The target is a dinitrogenase iron-molybdenum cofactor biosynthesis domain-containing protein from Alkalibaculum sporogenes: MTYKIYIGVVTIIEEEINIEKRKKNKKFLVAVATKDDRIINQHFGHATRFGIYEYNNGSIQEIEKVEVSSFCNGPGECDDAEKKLRAILRAIDKCKFVMIMRIGNHPKSVLEEEGKIVIETYGLIEEEIEKVALSI

The starting design is an 80-residue minibinder: SRERRERLERYFDYAYYVAAGLPPLPDDEDFDDVLDEIAEAVEDDELARELRRARTARERRRALERTFRRLFELFDDDDF

Predicted structure:
């Protein structure tokens, strides 16, 4: 009984060490479509801004907010879908990952062709970014 | 309808904030009333019961995440 308890503790400690090692040596940027800077809750077609998050060896921090309208013909929303798609690509250029609640098949394909990894999900921004860090 | 969809999205975010313990809360809405609205919209008795029976924050968040997938599959929206 005591020996099995010690083995169980060692296994738990080894798992925690492995998780910590997997978090280190990773640095990447994520563009998040969000209404509130807390959860991933915005549609691609409705996004007017993205939060740019940096994962850096276990730490997550929003480093920038970018507005889609800055890349169109003025301070308002873009006039058509193709112009909006290009504006978003420019706004998130430095990000490898894009987290969005919903996105249509065509814009998703375009983002992926431009080298982005598109993650359709709903949840807490930091928790979803942590999942990416653990999976890569 | 579009108005119903937008209301459900606001309700969904509100319920998720409460379940996640995120302050400030966005509204004075009664949490149980908001859950009932979401559960009625899901049109899945098993999922609606899961949502209403969830007791911990973790259980409520899990149920809301599953309900999100069902509800947003029902919307006829091919947004760009």
């Amino acid at each position: 009984m005591t020996y099995k308890i010690y083995i169980g503790v060692v296994t738990i400690i080894e798992e925690e060490i492995n998780i910590e090692k997997r978090k280190k040596n990773k640095k990447f940027l994520v563009a998040v479509a969000t209404k509130d800077d807390r959860i991933i809750n915005q549609h691609f077609g409705h996004a007017t801004r993205f939060g740019i998050y940096e994962y850096n060896n276990g730490s997550i921090q929003e480093i920038e907010k970018v507005e889609v309208s800055s890349f169109c013909n003025g301070p308002g929303e873009c006039d058509d879908a193709e112009k909006k798609l290009r504006a978003i690509l420019r706004a998130i250029d430095k990000c490898k990952f894009v987290m969005i609640m919903r996105i249509g098949n065509h814009p998703k394909s375009v983002l992926e062709e431009e080298g982005k990894i598109v993650i359709e999900t709903y949840g807490l921004i930091e928790e979803e970014i942590e999942k990416v860090a653990l999976s890569i | 309808s579009r108005e119903r969809r937008e209301r459900l999205e606001r309700y969904f975010d509100y319920a998720y904030y409460v379940a996640a313990g995120l302050p400030p809360l966005p509204d004075d809405e009664d949490f149980d009333d908001v859950l009932d609205e979401i559960a009625e919209a899901v049109e899945d008795d098993e999922l609606a019961r899961e949502l209403r029976r969830a007791r911990t924050a973790r259980e409520r968040r899990r149920a809301l995440e599953r309900t999100f997938r069902r509800l947003f599959e029902l919307f006829d929206d091919d947004d760009f």

The site is mostly loops. The binder's first helix lies along target Lys35 to His43 and Tyr122 to Leu124, its fourth helix meets target Met101 and Arg102, and its tail reaches target Ala81, Leu85 and Pro107. All structures and outcomes here are computed, with nothing measured in a lab. Each variant makes substitutions in the parent sequence, the best binder design so far.

Q: Should histidine in place of Ala20, with proline in place of Asp76, bind worse than the parent sequence?

A: No, it is predicted to bind better, and becomes the new parent. Ala20 only grazes target Leu124, while the larger histidine packs against it. Pro76 brushes target Arg102. Binder Asp77 gains a hydrogen bond to target His43, though binder Arg61 loses its salt bridge to target Glu127. Either substitution could be responsible.

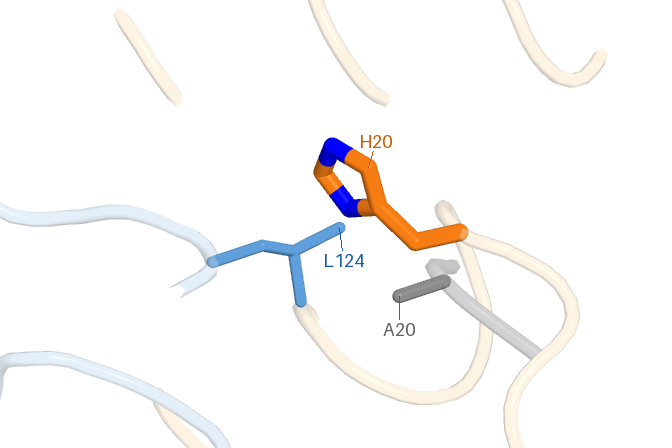
Histidine in place of Ala20 beside target Leu124, with the old side chain gray, the new one orange and target residues blue. In every panel, a dashed line is a polar contact in that particular model; the text follows the consensus of the predictions, so the two can differ.

Q: What is the verdict on threonine in place of Tyr16 and asparagine in place of Phe80: tighter, looser or the same?

A: Looser, by prediction. Thr16 keeps target Ile39 and Tyr122, hydrogen bonding to the latter, but loses Gly123 and Leu124. Phe80 packs against target Phe44, Gly45, Ala81 and Pro107, whereas asparagine merely skims Gly104. A small polar group probably suits that greasy patch poorly.

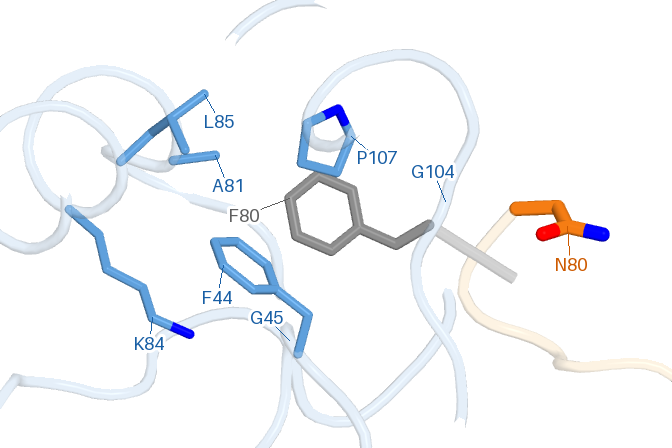
Asparagine in place of Phe80, with target Phe44, Gly45, Ala81, Gly104 and Pro107.

Q: What do tyrosine in place of Arg5 and leucine in place of Phe75 do to affinity?

A: They lower predicted affinity sharply. Tyr5 removes a like-charge pairing with target Arg102 but finds no lasting partner, and Leu75 keeps the backbone hydrogen bond to that arginine. The damage may be indirect: binder Phe12 leaves target Tyr122, and binder Asp77 lets go of target His43 and Arg102.

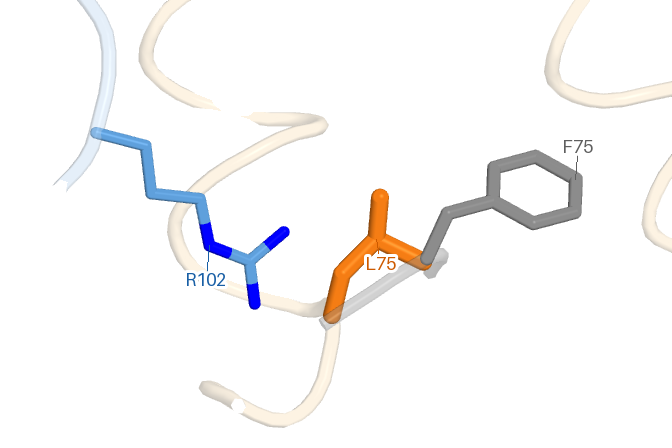
Leucine in place of Phe75, beside target Arg102.

Q: What happens with arginine in place of Glu9 and histidine in place of Leu25?

A: Predicted affinity falls steeply. Glu9 forms a salt bridge with target Lys35 and a hydrogen bond with His43. Arginine loses both and sets positive charge beside the lysine, a likely reason the pose shifts. His25 makes only glancing contact with target Arg38.

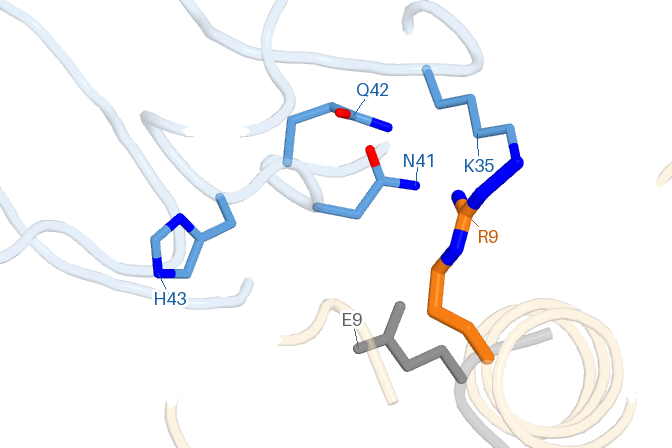
Arginine in place of Glu9, with target Lys35, Asn41, Gln42 and His43.

Q: Would you keep or drop tyrosine in place of Phe72 with tryptophan in place of Phe80?

A: Keep it as the new parent, since predicted binding improves. Tyr72 retains the contacts with target Arg102 and adds a hydrogen bond to Glu120. Trp80 trades its backbone hydrogen bond from target Gly104 to Gly45 and spreads across Ala81, Glu82, Leu85, His106 and Pro107, plausibly covering the patch more fully. Binder Asp77 also gains a salt bridge to target Arg102, while binder Glu9 loses its bond to target His43.

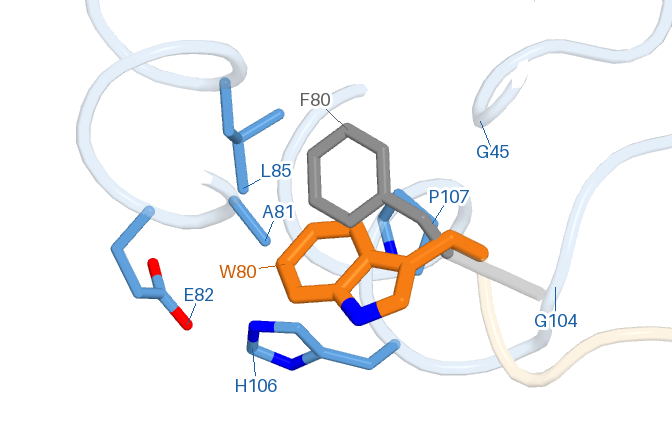
Tryptophan in place of Phe80, with target Gly45, Ala81, Glu82, Leu85, His106 and Pro107.

Q: Does serine in place of Phe68, with tyrosine in place of Phe75, make a stronger binder?

A: No, it is predicted to be much weaker. Phe68 rests on target Met101 and Tyr122, and serine holds neither. Tyr75 preserves the backbone bond to target Arg102. Either new hydroxyl could be unwelcome in nonpolar surroundings.

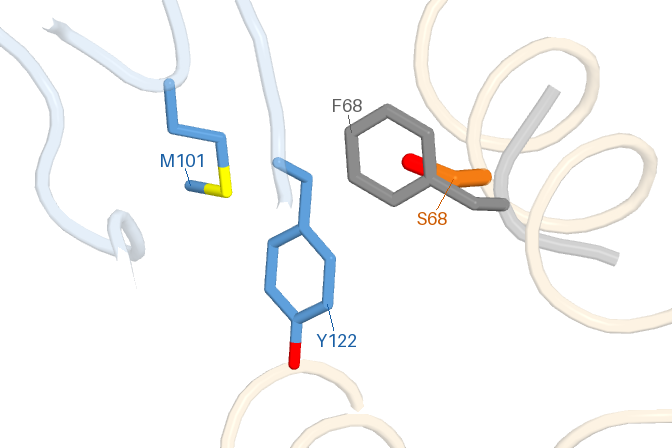
Serine in place of Phe68, with target Met101 and Tyr122.

Q: Should we expect worse binding from glutamate in place of Tyr17 and threonine in place of Asp79?

A: Yes, far worse in the prediction, which cannot place the binder reliably. In the parent, Tyr17 hydrogen bonds to target Asp36 and packs against Asp36, Arg38 and Ile39, while Asp79 just skirts target Gly104 to Pro107. Glutamate would remove the ring and bring acid next to acid.

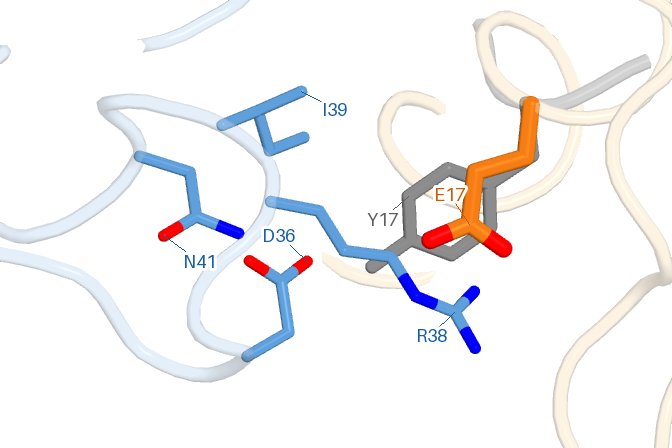
Glutamate in place of Tyr17, laid onto the parent's pose, with target Asp36, Arg38, Ile39 and Asn41.

Q: Tighter, looser or the same with glutamate in place of Asp13 and phenylalanine in place of Tyr17?

A: Much looser, as modelled, with no dependable pose. Asp13 hydrogen bonds to target Asn41 and Tyr122, and a longer acid may not fit there. Phenylalanine lacks the hydroxyl that Tyr17 can offer target Asp36. Both substitutions are conservative, which suggests exacting geometry at one position or both.

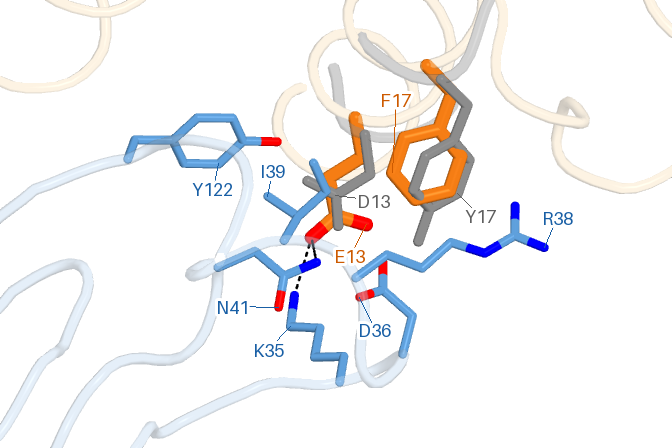
Glutamate in place of Asp13 and phenylalanine in place of Tyr17, with target Asp36, Ile39, Asn41 and Tyr122.

Q: How do methionine in place of Pro23 and tryptophan in place of Asp78 affect affinity?

A: They cut predicted affinity heavily and leave the pose uncertain. Pro23 makes a backbone hydrogen bond to target Arg38, and its rigidity may shape that binder loop. Asp78 sits against target His43 and hydrogen bonds to His46, a role that bulky tryptophan is unlikely to fill.

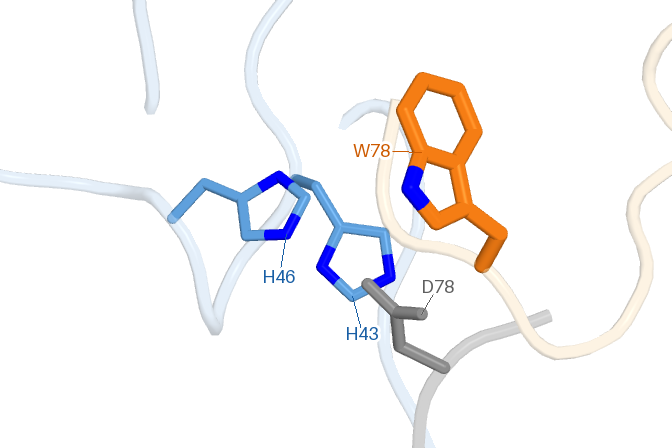
Tryptophan in place of Asp78, laid onto the parent's pose, with target His43 and His46.

Q: What happens when we put glutamine in place of Glu9 and valine in place of Trp80?

A: Computed affinity drops a long way. Neutral Gln9 gives up the salt bridge to target Lys35 and leans on Met101. Val80 packs only against target Gly45, abandoning the broad surface tryptophan covers, so being hydrophobic may not be enough here. Binder Tyr72 also loses its backbone bond to target Arg102.

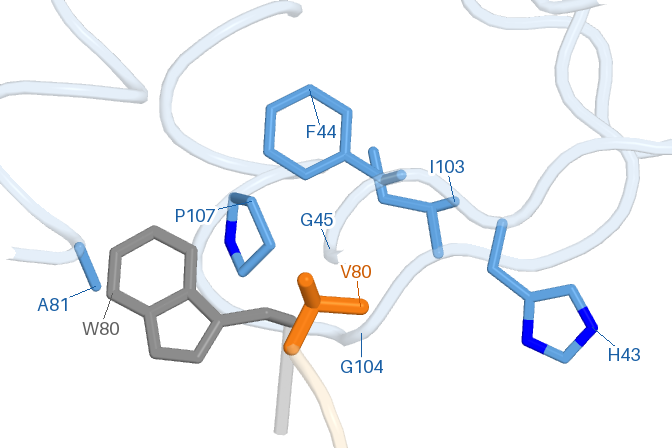
Valine in place of Trp80, with target Phe44, Gly45, Ala81 and Pro107.

Q: Keep or drop lysine in place of Phe68 with histidine in place of Asp77?

A: Drop it, because predicted binding suffers badly and no convincing pose emerges. Lysine would put a charge where Phe68 meets target Met101 and Tyr122. Histidine lacks the negative charge behind Asp77's salt bridge to target Arg102.

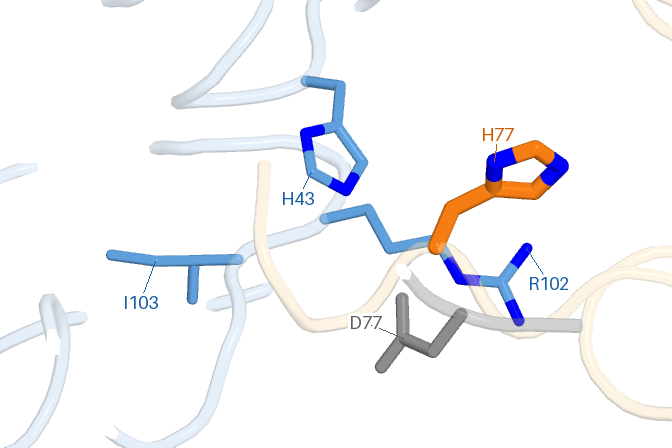
Histidine in place of Asp77, laid onto the parent's pose, with target His43, Arg102 and Ile103.

Q: Is the variant with tryptophan in place of Phe12 and aspartate in place of Tyr17 a stronger binder?

A: No, it is computed to be far weaker, with its placement unresolved. Tryptophan may crowd the spot where Phe12 meets target Tyr122. Aspartate can hardly reproduce Tyr17's packing, and might repel target Asp36.

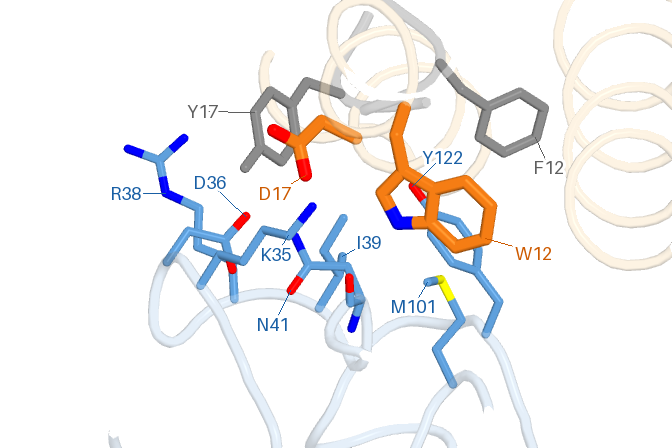
Tryptophan in place of Phe12 and aspartate in place of Tyr17, laid onto the parent's pose, with target Asp36, Arg38, Ile39 and Tyr122.

Q: Should lysine in place of Phe68, with tyrosine in place of Asp78, bind worse than the parent?

A: Yes, the prediction is much worse and yields no trustworthy pose. Lysine again brings charge toward target Met101 and Tyr122, and tyrosine replaces the small acid that bonds to target His46. The shared lysine is a suspect, though it is never tested alone.

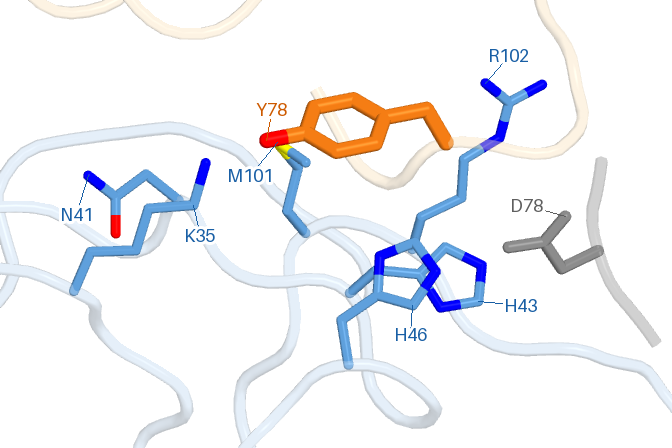
Tyrosine in place of Asp78, laid onto the parent's pose, with target His43, His46 and Arg102.

Q: What is the verdict on methionine in place of Tyr16 and arginine in place of Leu22?

A: Far looser by prediction, without a settled pose. Tyr16 lies across target Ile39 and Tyr122 to Leu124, and Leu22 lightly touches target Leu124. Flexible methionine may fit poorly, or arginine may dislike a hydrophobic neighbor, but the contacts cannot decide this.

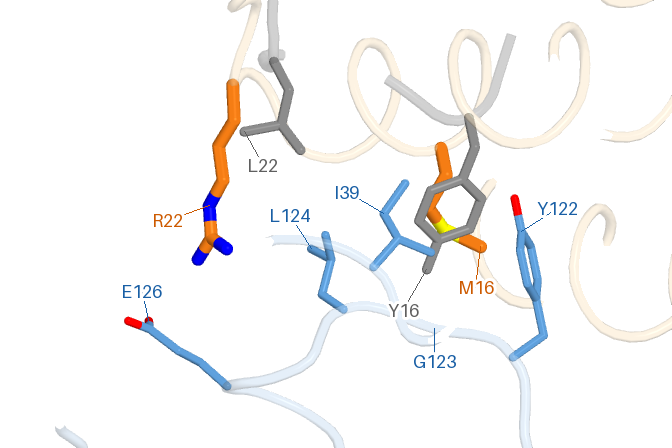
Methionine in place of Tyr16 and arginine in place of Leu22, with target Ile39, Tyr122, Gly123 and Leu124.

Q: What do leucine in place of Tyr16 and alanine in place of Phe68 do to affinity?

A: They raise predicted affinity, and this variant becomes the parent. Both make less contact: Leu16 keeps just target Ile39 and Tyr122, and Ala68 hardly reaches Tyr122. However, binder Phe12 now packs on target Met101, and binder Arg5 swaps its like-charge neighbor, target Arg102, for packing and a hydrogen bond with His46. Binder Asp13 loses both its bond to target Tyr122 and its like-charge pairing with Asp36. Smaller nonpolar side chains may let the helices settle better. Since alanine is tolerated, losing the Phe68 ring cannot by itself explain the serine and lysine variants.

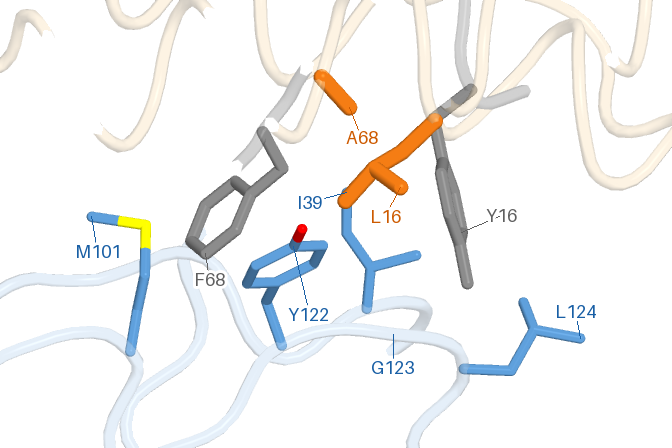
Leucine in place of Tyr16 and alanine in place of Phe68, with target Ile39, Met101, Tyr122 and Leu124.

Q: What happens with methionine in place of Arg5 and tryptophan in place of Leu25?

A: Predicted affinity falls. Met5 still packs against target His46 but loses the hydrogen bond. Trp25, despite its size, only brushes target Arg38, where leucine packs well. Either loss could account for the decline.

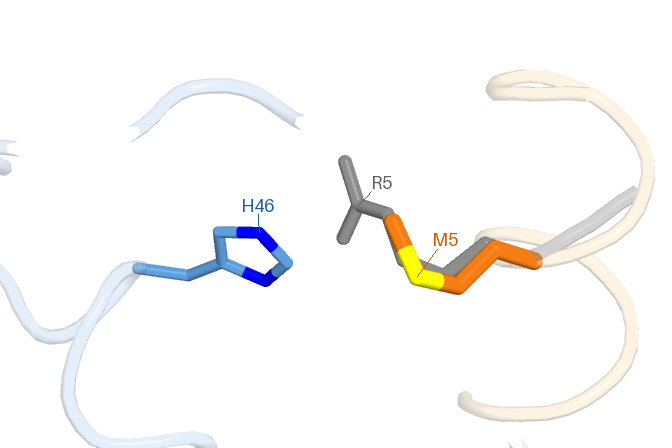
Methionine in place of Arg5, beside target His46.

Q: Would you keep or drop methionine in place of Tyr72 with phenylalanine in place of Trp80?

A: Drop it, as modelled binding weakens. Met72 stays against target Met101 and Arg102, but loses Tyr122 and the hydrogen bond that tyrosine now makes to the Met101 backbone. Phe80 adds a backbone bond to target Gly104 yet no longer reaches Glu82 or Leu85, consistent with this patch preferring the larger ring.

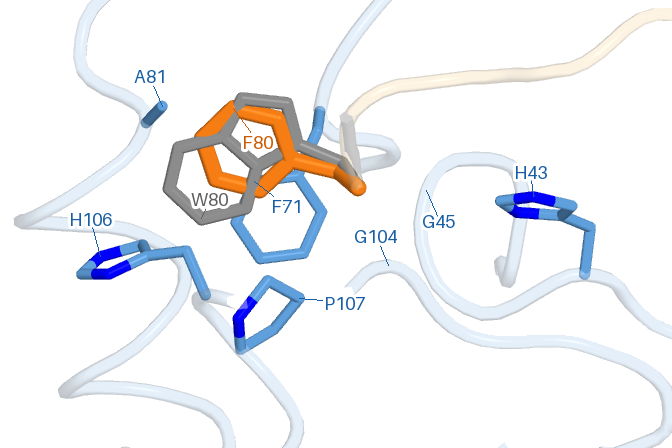
Phenylalanine in place of Trp80, with target Gly45, Phe71, Ala81, Gly104, His106 and Pro107.

The best design carries Leu16, His20, Ala68, Tyr72, Pro76 and Trp80. It has a confidently modelled interface and is predicted to bind far better than the start: SRERRERLERYFDYALYVAHGLPPLPDDEDFDDVLDEIAEAVEDDELARELRRARTARERRRALERTARRLYELFPDDDW

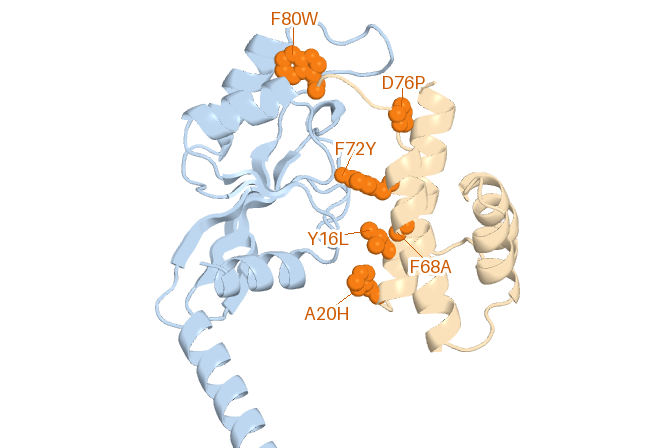
The final complex, with the target pale blue, the binder pale orange and side chains that differ from the start as orange spheres.

What does this target want? Substitutions came in pairs, so preferences at single positions are inferences. On the binder's first helix, the predictions favor acids at 9 and 13 facing target Lys35, with Asp13 also bonding to target Asn41, and Tyr17 against target Asp36, Arg38 and Ile39. They favor Arg5 at target His46, Phe12 and Leu16 around target Tyr122, and His20 on target Leu124. In the following binder loop, Leu22, Pro23 and Leu25 hold target Arg38.

Toward the binder's other end, they favor Tyr72 and Phe75 around target Met101 and Arg102, Asp77 paired with that arginine, and tryptophan at 80 covering the target patch of Phe71, Ala81, Leu85 and Pro107. Binder position 68 can be small and nonpolar, at least alongside Leu16.

The predictions discourage removing the acid at binder position 9 or 77, replacing Tyr17, putting polar or charged groups at 68, placing bulky aromatics at 78, and shrinking the side chain at 80.